User: Which surface of the ClpX target does this antibody Fv cover? The target is the ATP-binding subunit of the Clp protease from a Bacillota bacterium.

Target sequence: MLKFGLIPEFVGRVPVVVTLQNLNEDALVQILQEPKNALIKQYKYLFELDDVELEFTDSSIRAIAKLAVDRETGARGLRAIIEGFINDIMFEIPSDKTIEKCVITEDTILKNSGPQIVYNEKKLPIKERRKTEDKDSA

Starting Fv: VH: EVQLQESGPSLVKPSQTLSLTCSVTGDTDVLDVWNWIRKFPGNKLEYMGYIFYKEETYYSPSLKSRISITRDTSKNQHYLQLNSVTSEDTATYYCASENLFDQLGLEYWGQGTTLTVSS VL: DIVMTQSHKFMSTSVGHRVSITCKASQDVNDNLAWYQQKPGQSPKLLIYWISNRYTGVPDRFTGSGSGTDFTLTISNVQSEDLADYFCQQHLSDLLTFGGGTKLEIK

Predicted structure:
């Protein structure tokens, strides 16, 4: 193990394991959000169909990745981890039209505290929120 | 539609390195996981490993010391390398794809290529 | 490793009959269970996903059932083209494991 084997003659017996174990979390963080069809982007799209803004804090994304590493489930485990906290709110959204924004935090992941929900009795469609934001920015 | 095809030598000598190529055509998704599986003469399927986005790899523990999976995205190809082969590595080798979001299973398979390790 | 066991390596049946192929996991795999069909000279094809869902193009005479560790693939009204090896497979984590396969023979 190169990281554990600061002594050269010891390192040569475990050539590959070191490079994979400690860096997988960073790779999983990138996989969750960077690709065109990243898992986080796909969930955001699903929420937008019901006019809900979905946000993940940076620490929540790292928490998801860390759980997959800790559980040794790797990339295939990411969906199951997200489903563990997202399915309940996805089920509520169609029946509560006042839900405007859902924020996933580290505590949502690690303490199972539920997401932070922003309600708005005068909720606008996502497209109309973008138009309003553009005018205010001009 | 995604299509996969394995290519490489059909015969390798013991102690050498087995090298196979999987060529991919059709629309691909960045969430696609590119897998290698082999089928032994006794009809047993064994999962070997995958390569994924940003060169993230996974290798089956039984092969971890001998296996390497790499890719060339400009050619839409990924490669299997298995070092120090023995007659027990004689098998039909498949590449297969899985979409990480859907997780339906190994959705698309290549035709398979039979590789014999013979002394 | 999660061991997938198909207790019958061979099964024989006749056209029009019903057959059930079993698969047992060494631990709970939740809904992460797929079935593959491999006809002679062909690659495996995804048949059933998430225990009971038919993949695109799969006839409705193929049904999957079970939960936890015990799973069954049932083929109703067996046809001569159903001659194949059938494999279960778990995908709970990155290490995929397959059952030993069941060869279905048609008399």
């Amino acid at each position: 193990m190169l990281k554990f084997g600061l002594i050269p003659e010891f390192v040569g017996r475990v050539p590959v394991v070191v490079t994979l174990q400690n860096l997988n979390e960073d790779a999983l963080v990138q996989i969750l959000q960077e690709p065109k069809n990243a898992l986080i982007k796909q969930y955001k799209y699903l929420f937008e169909l019901d006019d809900v803004e979905l946000e993940f804090t940076d620490s929540s994304i790292r928490a998801i990745a860390k759980l997959a590493v800790d559980r040794e489930t790797g990339a295939r485990g990411l969906r199951a981890i997200i489903e563990g906290f997202i399915n309940d709110i996805m089920f509520e959204i169609p029946s509560d039209k006042t839900i405007e924004k859902c924020v996933i935090t580290e505590d949502t992941i690690l303490k199972n505290s539920g997401p932070q929900i922003v309600y708005n009795e005068k909720k606008l469609p996502i497209k109309e929120r973008r138009k309003t934001e553009d005018k205010d920015s001009a | 539609e995604v299509q996969l095809q394995e290519s490489g030598p059909s015969l390798v000598k013991p102690s050498q390195t087995l090298s196979l190529t999987c060529s991919v055509t059709g629309d691909t998704d960045v969430l696609d996981v590119w897998n290698w599986i082999r089928k032994f003469p006794g009809n047993k399927l064994e999962y070997m490993g995958y390569i994924f986005y940003k060169e993230e790899t996974y290798y089956s523990p039984s092969l971890k010391s001998r296996i390497s999976i790499t890719r060339d995205t400009s050619k839409n190809q990924h490669y299997l390398q298995l070092n120090s082969v023995t007659s027990e590595d004689t098998a039909t080798y498949y590449c297969a794809s899985e979409n990480l979001f859907d997780q339906l299973g190994l959705e698309y398979w290549g035709q398979g290529t039979t590789l014999t390790v013979s002394s | 490793d999660i061991v997938m066991t198909q207790s019958h390596k061979f099964m024989s049946t006749s056209v029009g009959h019903r057959v059930s192929i079993t698969c047992k996991a060494s631990q709970d795999v939740n809904d992460n269970l797929a079935w593959y069909q491999q006809k002679p000279g062909q690659s495996p094809k995804l048949l059933i996903y998430w225990i009971s869902n038919r993949y695109t193009g799969v006839p409705d005479r193929f049904t999957g059932s079970g939960s936890g560790t015990d799973f069954t693939l049932t083929i109703s009204n067996v046809q001569s083209e159903d001659l194949a090896d059938y494999f279960c497979q778990q995908h709970l984590s990155d290490l995929l494991t397959f059952g030993g396969g069941t060869k279905l023979e048609i008399k």

Advisor: It covers a patch of helices and loops where hydrophobic I31, P35 and L39 lie among charged residues such as E34, R76 and R79. All structures and binding effects here are computed by a model, not measured in a laboratory. Binder residues carry VH or VL, unlabelled ones are the target's, and numbering is sequential along each chain.

User: What does VH F101D do?

Advisor: Predicted affinity falls, so the parent sequence stays. The phenylalanine in CDR-H3 rests against L39, Q42 and Y43, and its backbone hydrogen-bonds to R79. With aspartate, the model cannot place the Fv reliably. A small, charged side chain probably suits this largely nonpolar site poorly.

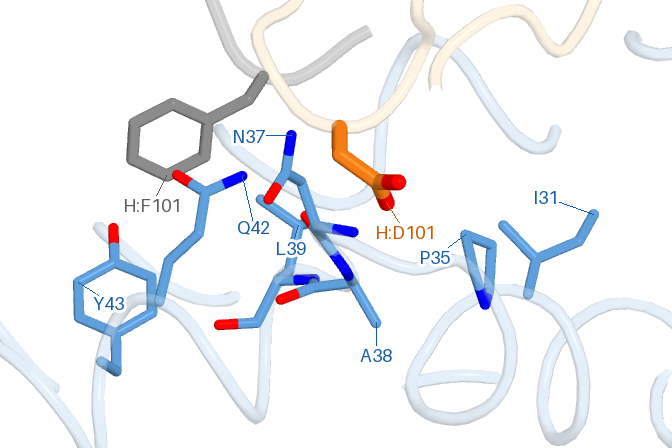
VH F101D, old side chain in gray and new in orange, with target residues including L39, Q42 and Y43 in blue. Only one of the repeated predictions is pictured each time, with dashes for its possible hydrogen bonds; the description keeps to bonds found in a majority of the models.

User: And VH E98D?

Advisor: This variant outperforms by a wide margin in silico and becomes the parent sequence. Both acids form a salt bridge with R76, but the shorter aspartate no longer packs against it, while VL D94 now does. VH D29 also gains a salt bridge to K36, though VH V30 and VH L31 lose their packing. The shorter acid may let R76 settle better between the chains.

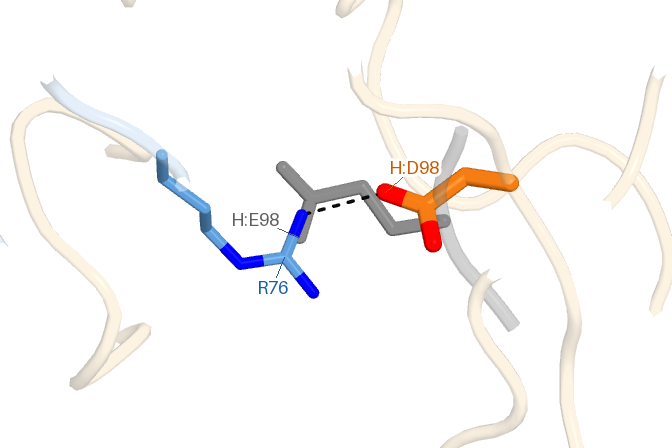
VH E98D beside target R76.

User: How does VH E56K fare?

Advisor: It is far less likely to bind, by the model, and is dropped. The glutamate in CDR-H2 lies against I31, whereas the lysine variant has no dependable binding orientation. That leaves no new contacts to explain the loss.

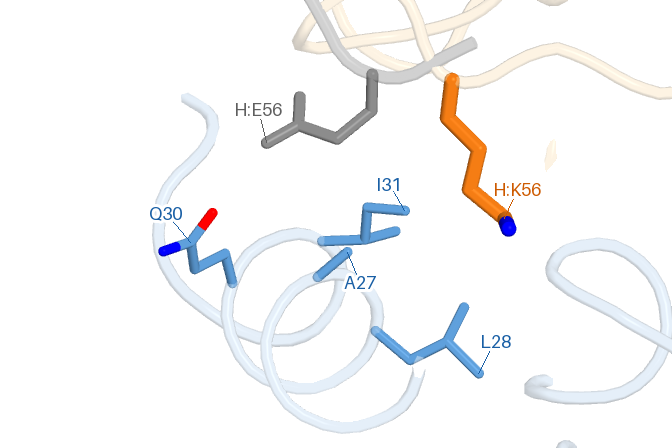
VH E56K with target A27, L28, Q30 and I31.

User: What about VL H91S?

Advisor: The swap is predicted to be harmful and is not kept. Either residue in CDR-L3 only grazes R76, yet the Fv shifts. VH F101 gains I31 and P35, while VH D29 loses its bonds to K36 and N37, and VH Y53 leaves E34. The effect seems indirect.

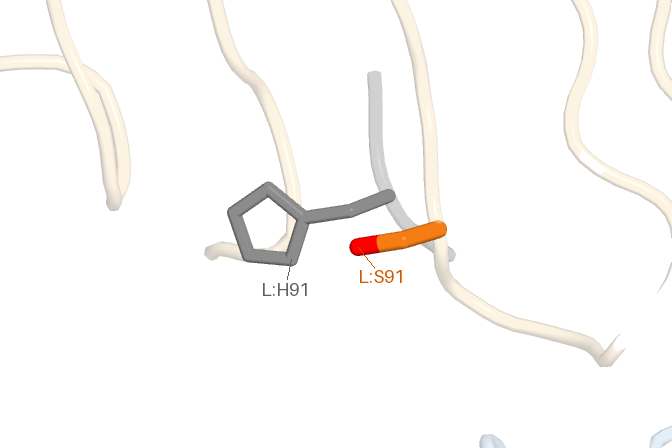
VL H91S, with no target residue near enough to draw.

User: What happens with VH Y50M/E56K?

Advisor: Predicted affinity rises, and both swaps enter the parent sequence. VH K56 lies along A27 and I31 and hydrogen-bonds to Q30, as suits a long carbon chain with a polar tip. VH M50, like the tyrosine before it, only skims R76. Nearby, VH F52 gains A75, although VH D29 loses its bonds to K36 and N37. Since the lysine alone fares badly, the flexible methionine may help CDR-H2 accommodate it, but methionine alone is untested.

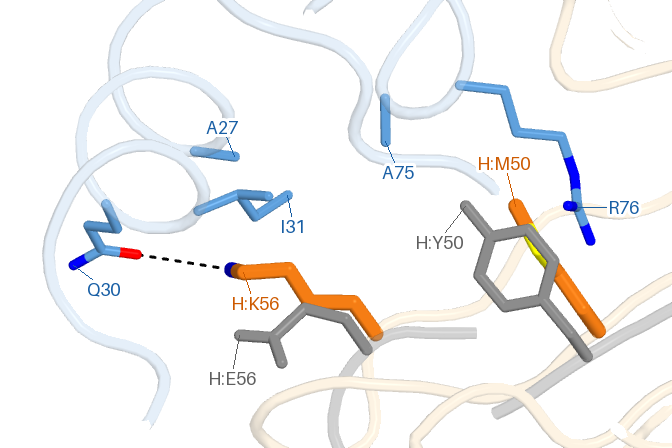
VH Y50M/E56K with target A27, Q30, I31, A75 and R76.

User: And VH K54D/D102L?

Advisor: The pair underperforms in silico and is set aside. VH K54 forms a salt bridge with E34, and aspartate instead puts two negative charges close together. VH position 102 stays marginal near R79, while VH L100 loses A75 and R76. Repulsion is a plausible cause, though the swaps are not tested separately.

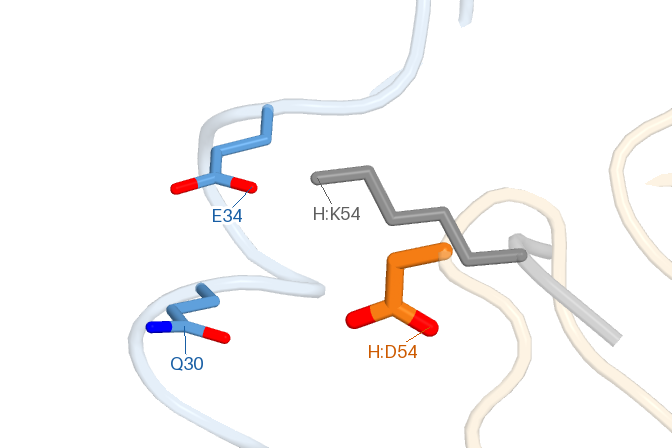
VH K54D with target Q30 and E34.

User: What does VH T57N bring?

Advisor: It is predicted to be helpful and is carried forward. Threonine brushes Q21, and asparagine brushes L23. Elsewhere, VH Q103 gains packing against R76, but the swapped residue's own contacts explain little.

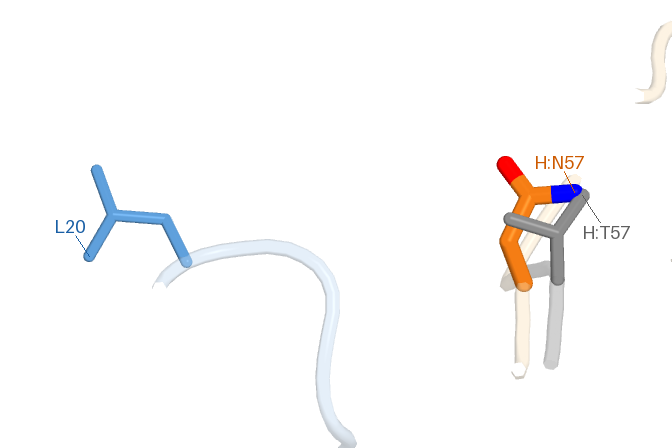
VH T57N near target L20.

User: How does VL H91S do in this parent sequence?

Advisor: Predicted affinity is about unchanged, and histidine stays. Both residues again sit at the fringe of R76, while VH L100 and VH Q103 stop packing against that arginine. The cost of this swap apparently depends on the surrounding sequence.

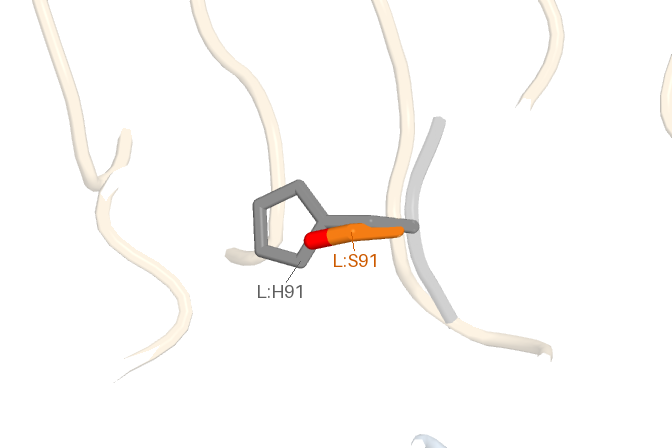
VL H91S, with no target residue within drawing range.

User: What about VH F101Y with VL L96Y?

Advisor: Together they are predicted to be harmless but no improvement, so neither is kept. VH Y101 retains the phenylalanine's packing against I31, A38 and L39 and adds hydrogen bonds to the backbone of I31 and L39. VL Y96 gives up the leucine's contact with R76 and only nears L20 and Q21. The Fv shifts, gaining contacts at T19 and L20 but losing the bond from VH N35 to R76. Gains and losses may cancel.

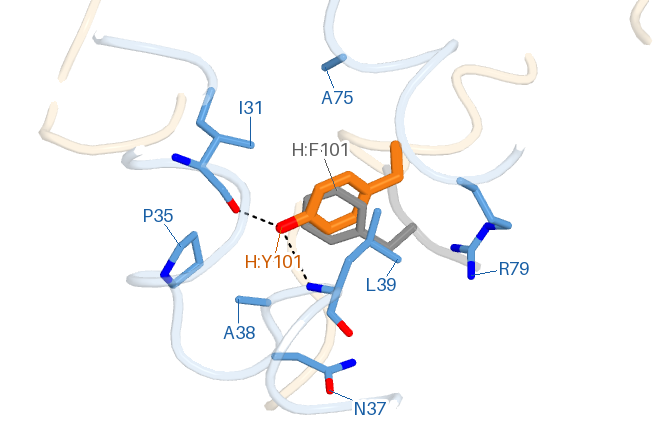
VH F101Y with target residues including I31, A38 and L39.

User: And VH D32Y/Y58F/Y59I with VL N32G?

Advisor: Predicted affinity falls sharply, and the parent sequence stands. VH Y32 lacks the aspartate's hydrogen bond to N37. Where the old tyrosines both graze N22, VH F58 packs against it and VH I59 loses touch. VL position 32 has no lasting contact either way, and VL D94 stops packing against R76. These modest changes do not clearly explain so large a drop, and no single swap can be blamed.

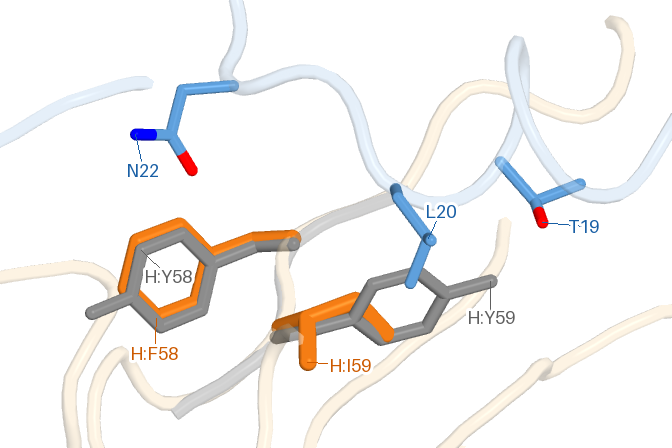
VH Y58F/Y59I near target T19, L20 and N22, with the old binder laid onto the new pose.

User: What does VH N57W do?

Advisor: It performs about equally in silico and is not adopted. The asparagine skims L23, whereas tryptophan leans on N22 and bonds to it through its own backbone. VH Q103 loses its packing against R76, perhaps offsetting that gain.

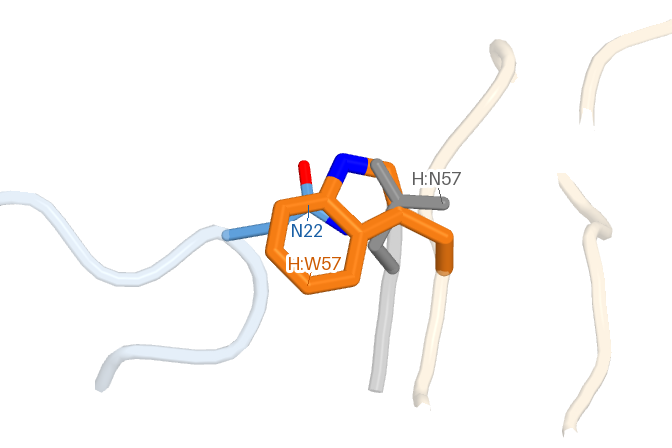
VH N57W beside target N22.

User: How about VH V30D/D32Y/N57T with VL N32Y?

Advisor: This variant is more likely to bind, by the model, and becomes the parent sequence. Two previously idle positions engage: VH D30 meets P35 and hydrogen-bonds to the K36 backbone, while VL Y32 covers A80 and hydrogen-bonds to E83. VH Y32 gives up the bond to N37, but VH D29 makes one. The restored VH T57 stays peripheral, and VH F101 loses I31, N37 and A38. A wider grip may explain the gain, which belongs to the swaps as a group.

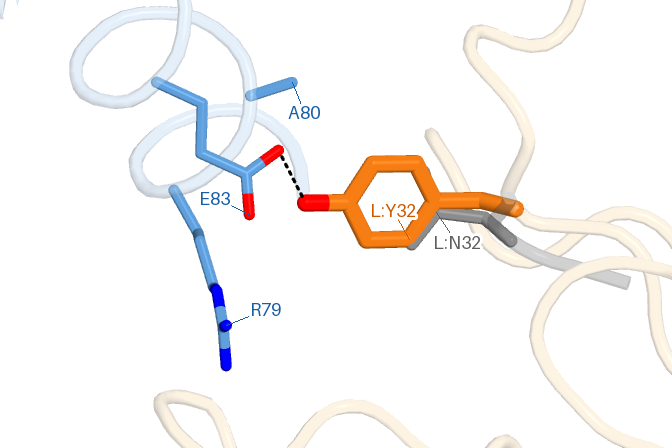
VL N32Y with target R79, A80 and E83.

User: What follows from VH F101M with VL D94W?

Advisor: The variant underperforms badly in silico and is discarded. In the parent sequence, VH F101 lies against L39, Q42 and Y43, while VL D94 fits along the loop from T73 to R76, hydrogen-bonding to its backbone. After the swaps, no trustworthy complex emerges. Bulky tryptophan cannot accept hydrogen bonds as aspartate does, and methionine lacks the flat ring, so either could contribute.

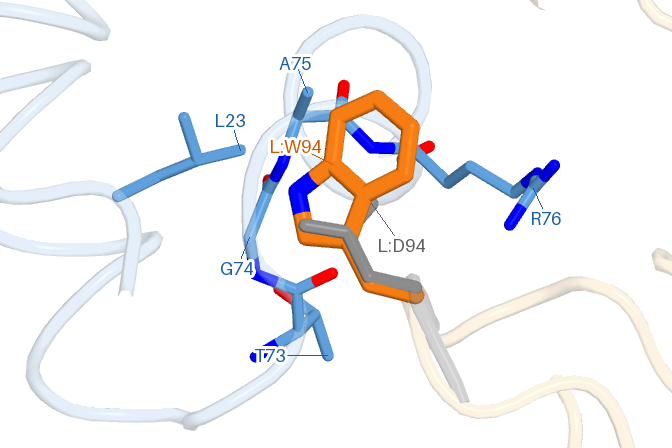
VL D94W near target L23 and T73 through R76, with the variant laid onto the earlier design's pose.

User: And VH N35P?

Advisor: It is predicted to be very harmful, so asparagine stays. Its hydrogen bond to R76 disappears, proline makes no lasting contact, and the VL D94 backbone also loses its bond to R76. Proline may additionally distort the strand supporting this site.

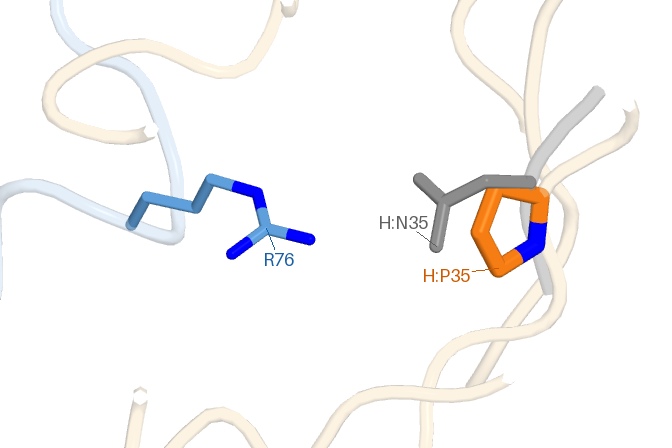
VH N35P with target R76.

User: Which design comes out best, and what does this target want from a binder?

Advisor: The best carries VH V30D/D32Y/Y50M/E56K/E98D and VL N32Y. It has a confidently modelled interface and far outperforms the start in silico.

Final Fv: VH: EVQLQESGPSLVKPSQTLSLTCSVTGDTDDLYVWNWIRKFPGNKLEYMGMIFYKEKTYYSPSLKSRISITRDTSKNQHYLQLNSVTSEDTATYYCASDNLFDQLGLEYWGQGTTLTVSS VL: DIVMTQSHKFMSTSVGHRVSITCKASQDVNDYLAWYQQKPGQSPKLLIYWISNRYTGVPDRFTGSGSGTDFTLTISNVQSEDLADYFCQQHLSDLLTFGGGTKLEIK

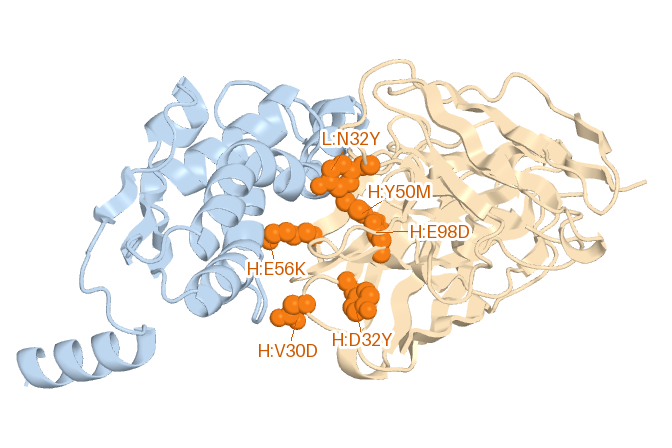
The final complex, with the target pale blue, the binder pale orange and side chains that differ from the start as orange spheres.

The predictions favor enclosing R76 with a short acid at VH 98, hydrogen-bonding partners at VH N35, VH Q103 and VL D94, and leucines at VH 100 and VL 96. They also favor an aromatic ring at VH 101 against L39 and a positive charge at VH 54 facing E34, with VH F52 and VH Y53 covering I31 and P35. Lysine at VH 56 is favored alongside VH M50, while VH D30 and VL Y32 extend the edges as part of a group.

They disfavor aspartate at VH 101, proline at VH 35 and lysine at VH 56 with VH Y50. On the weaker evidence of paired swaps, they also argue against an acid facing E34 and bulk at VL 94.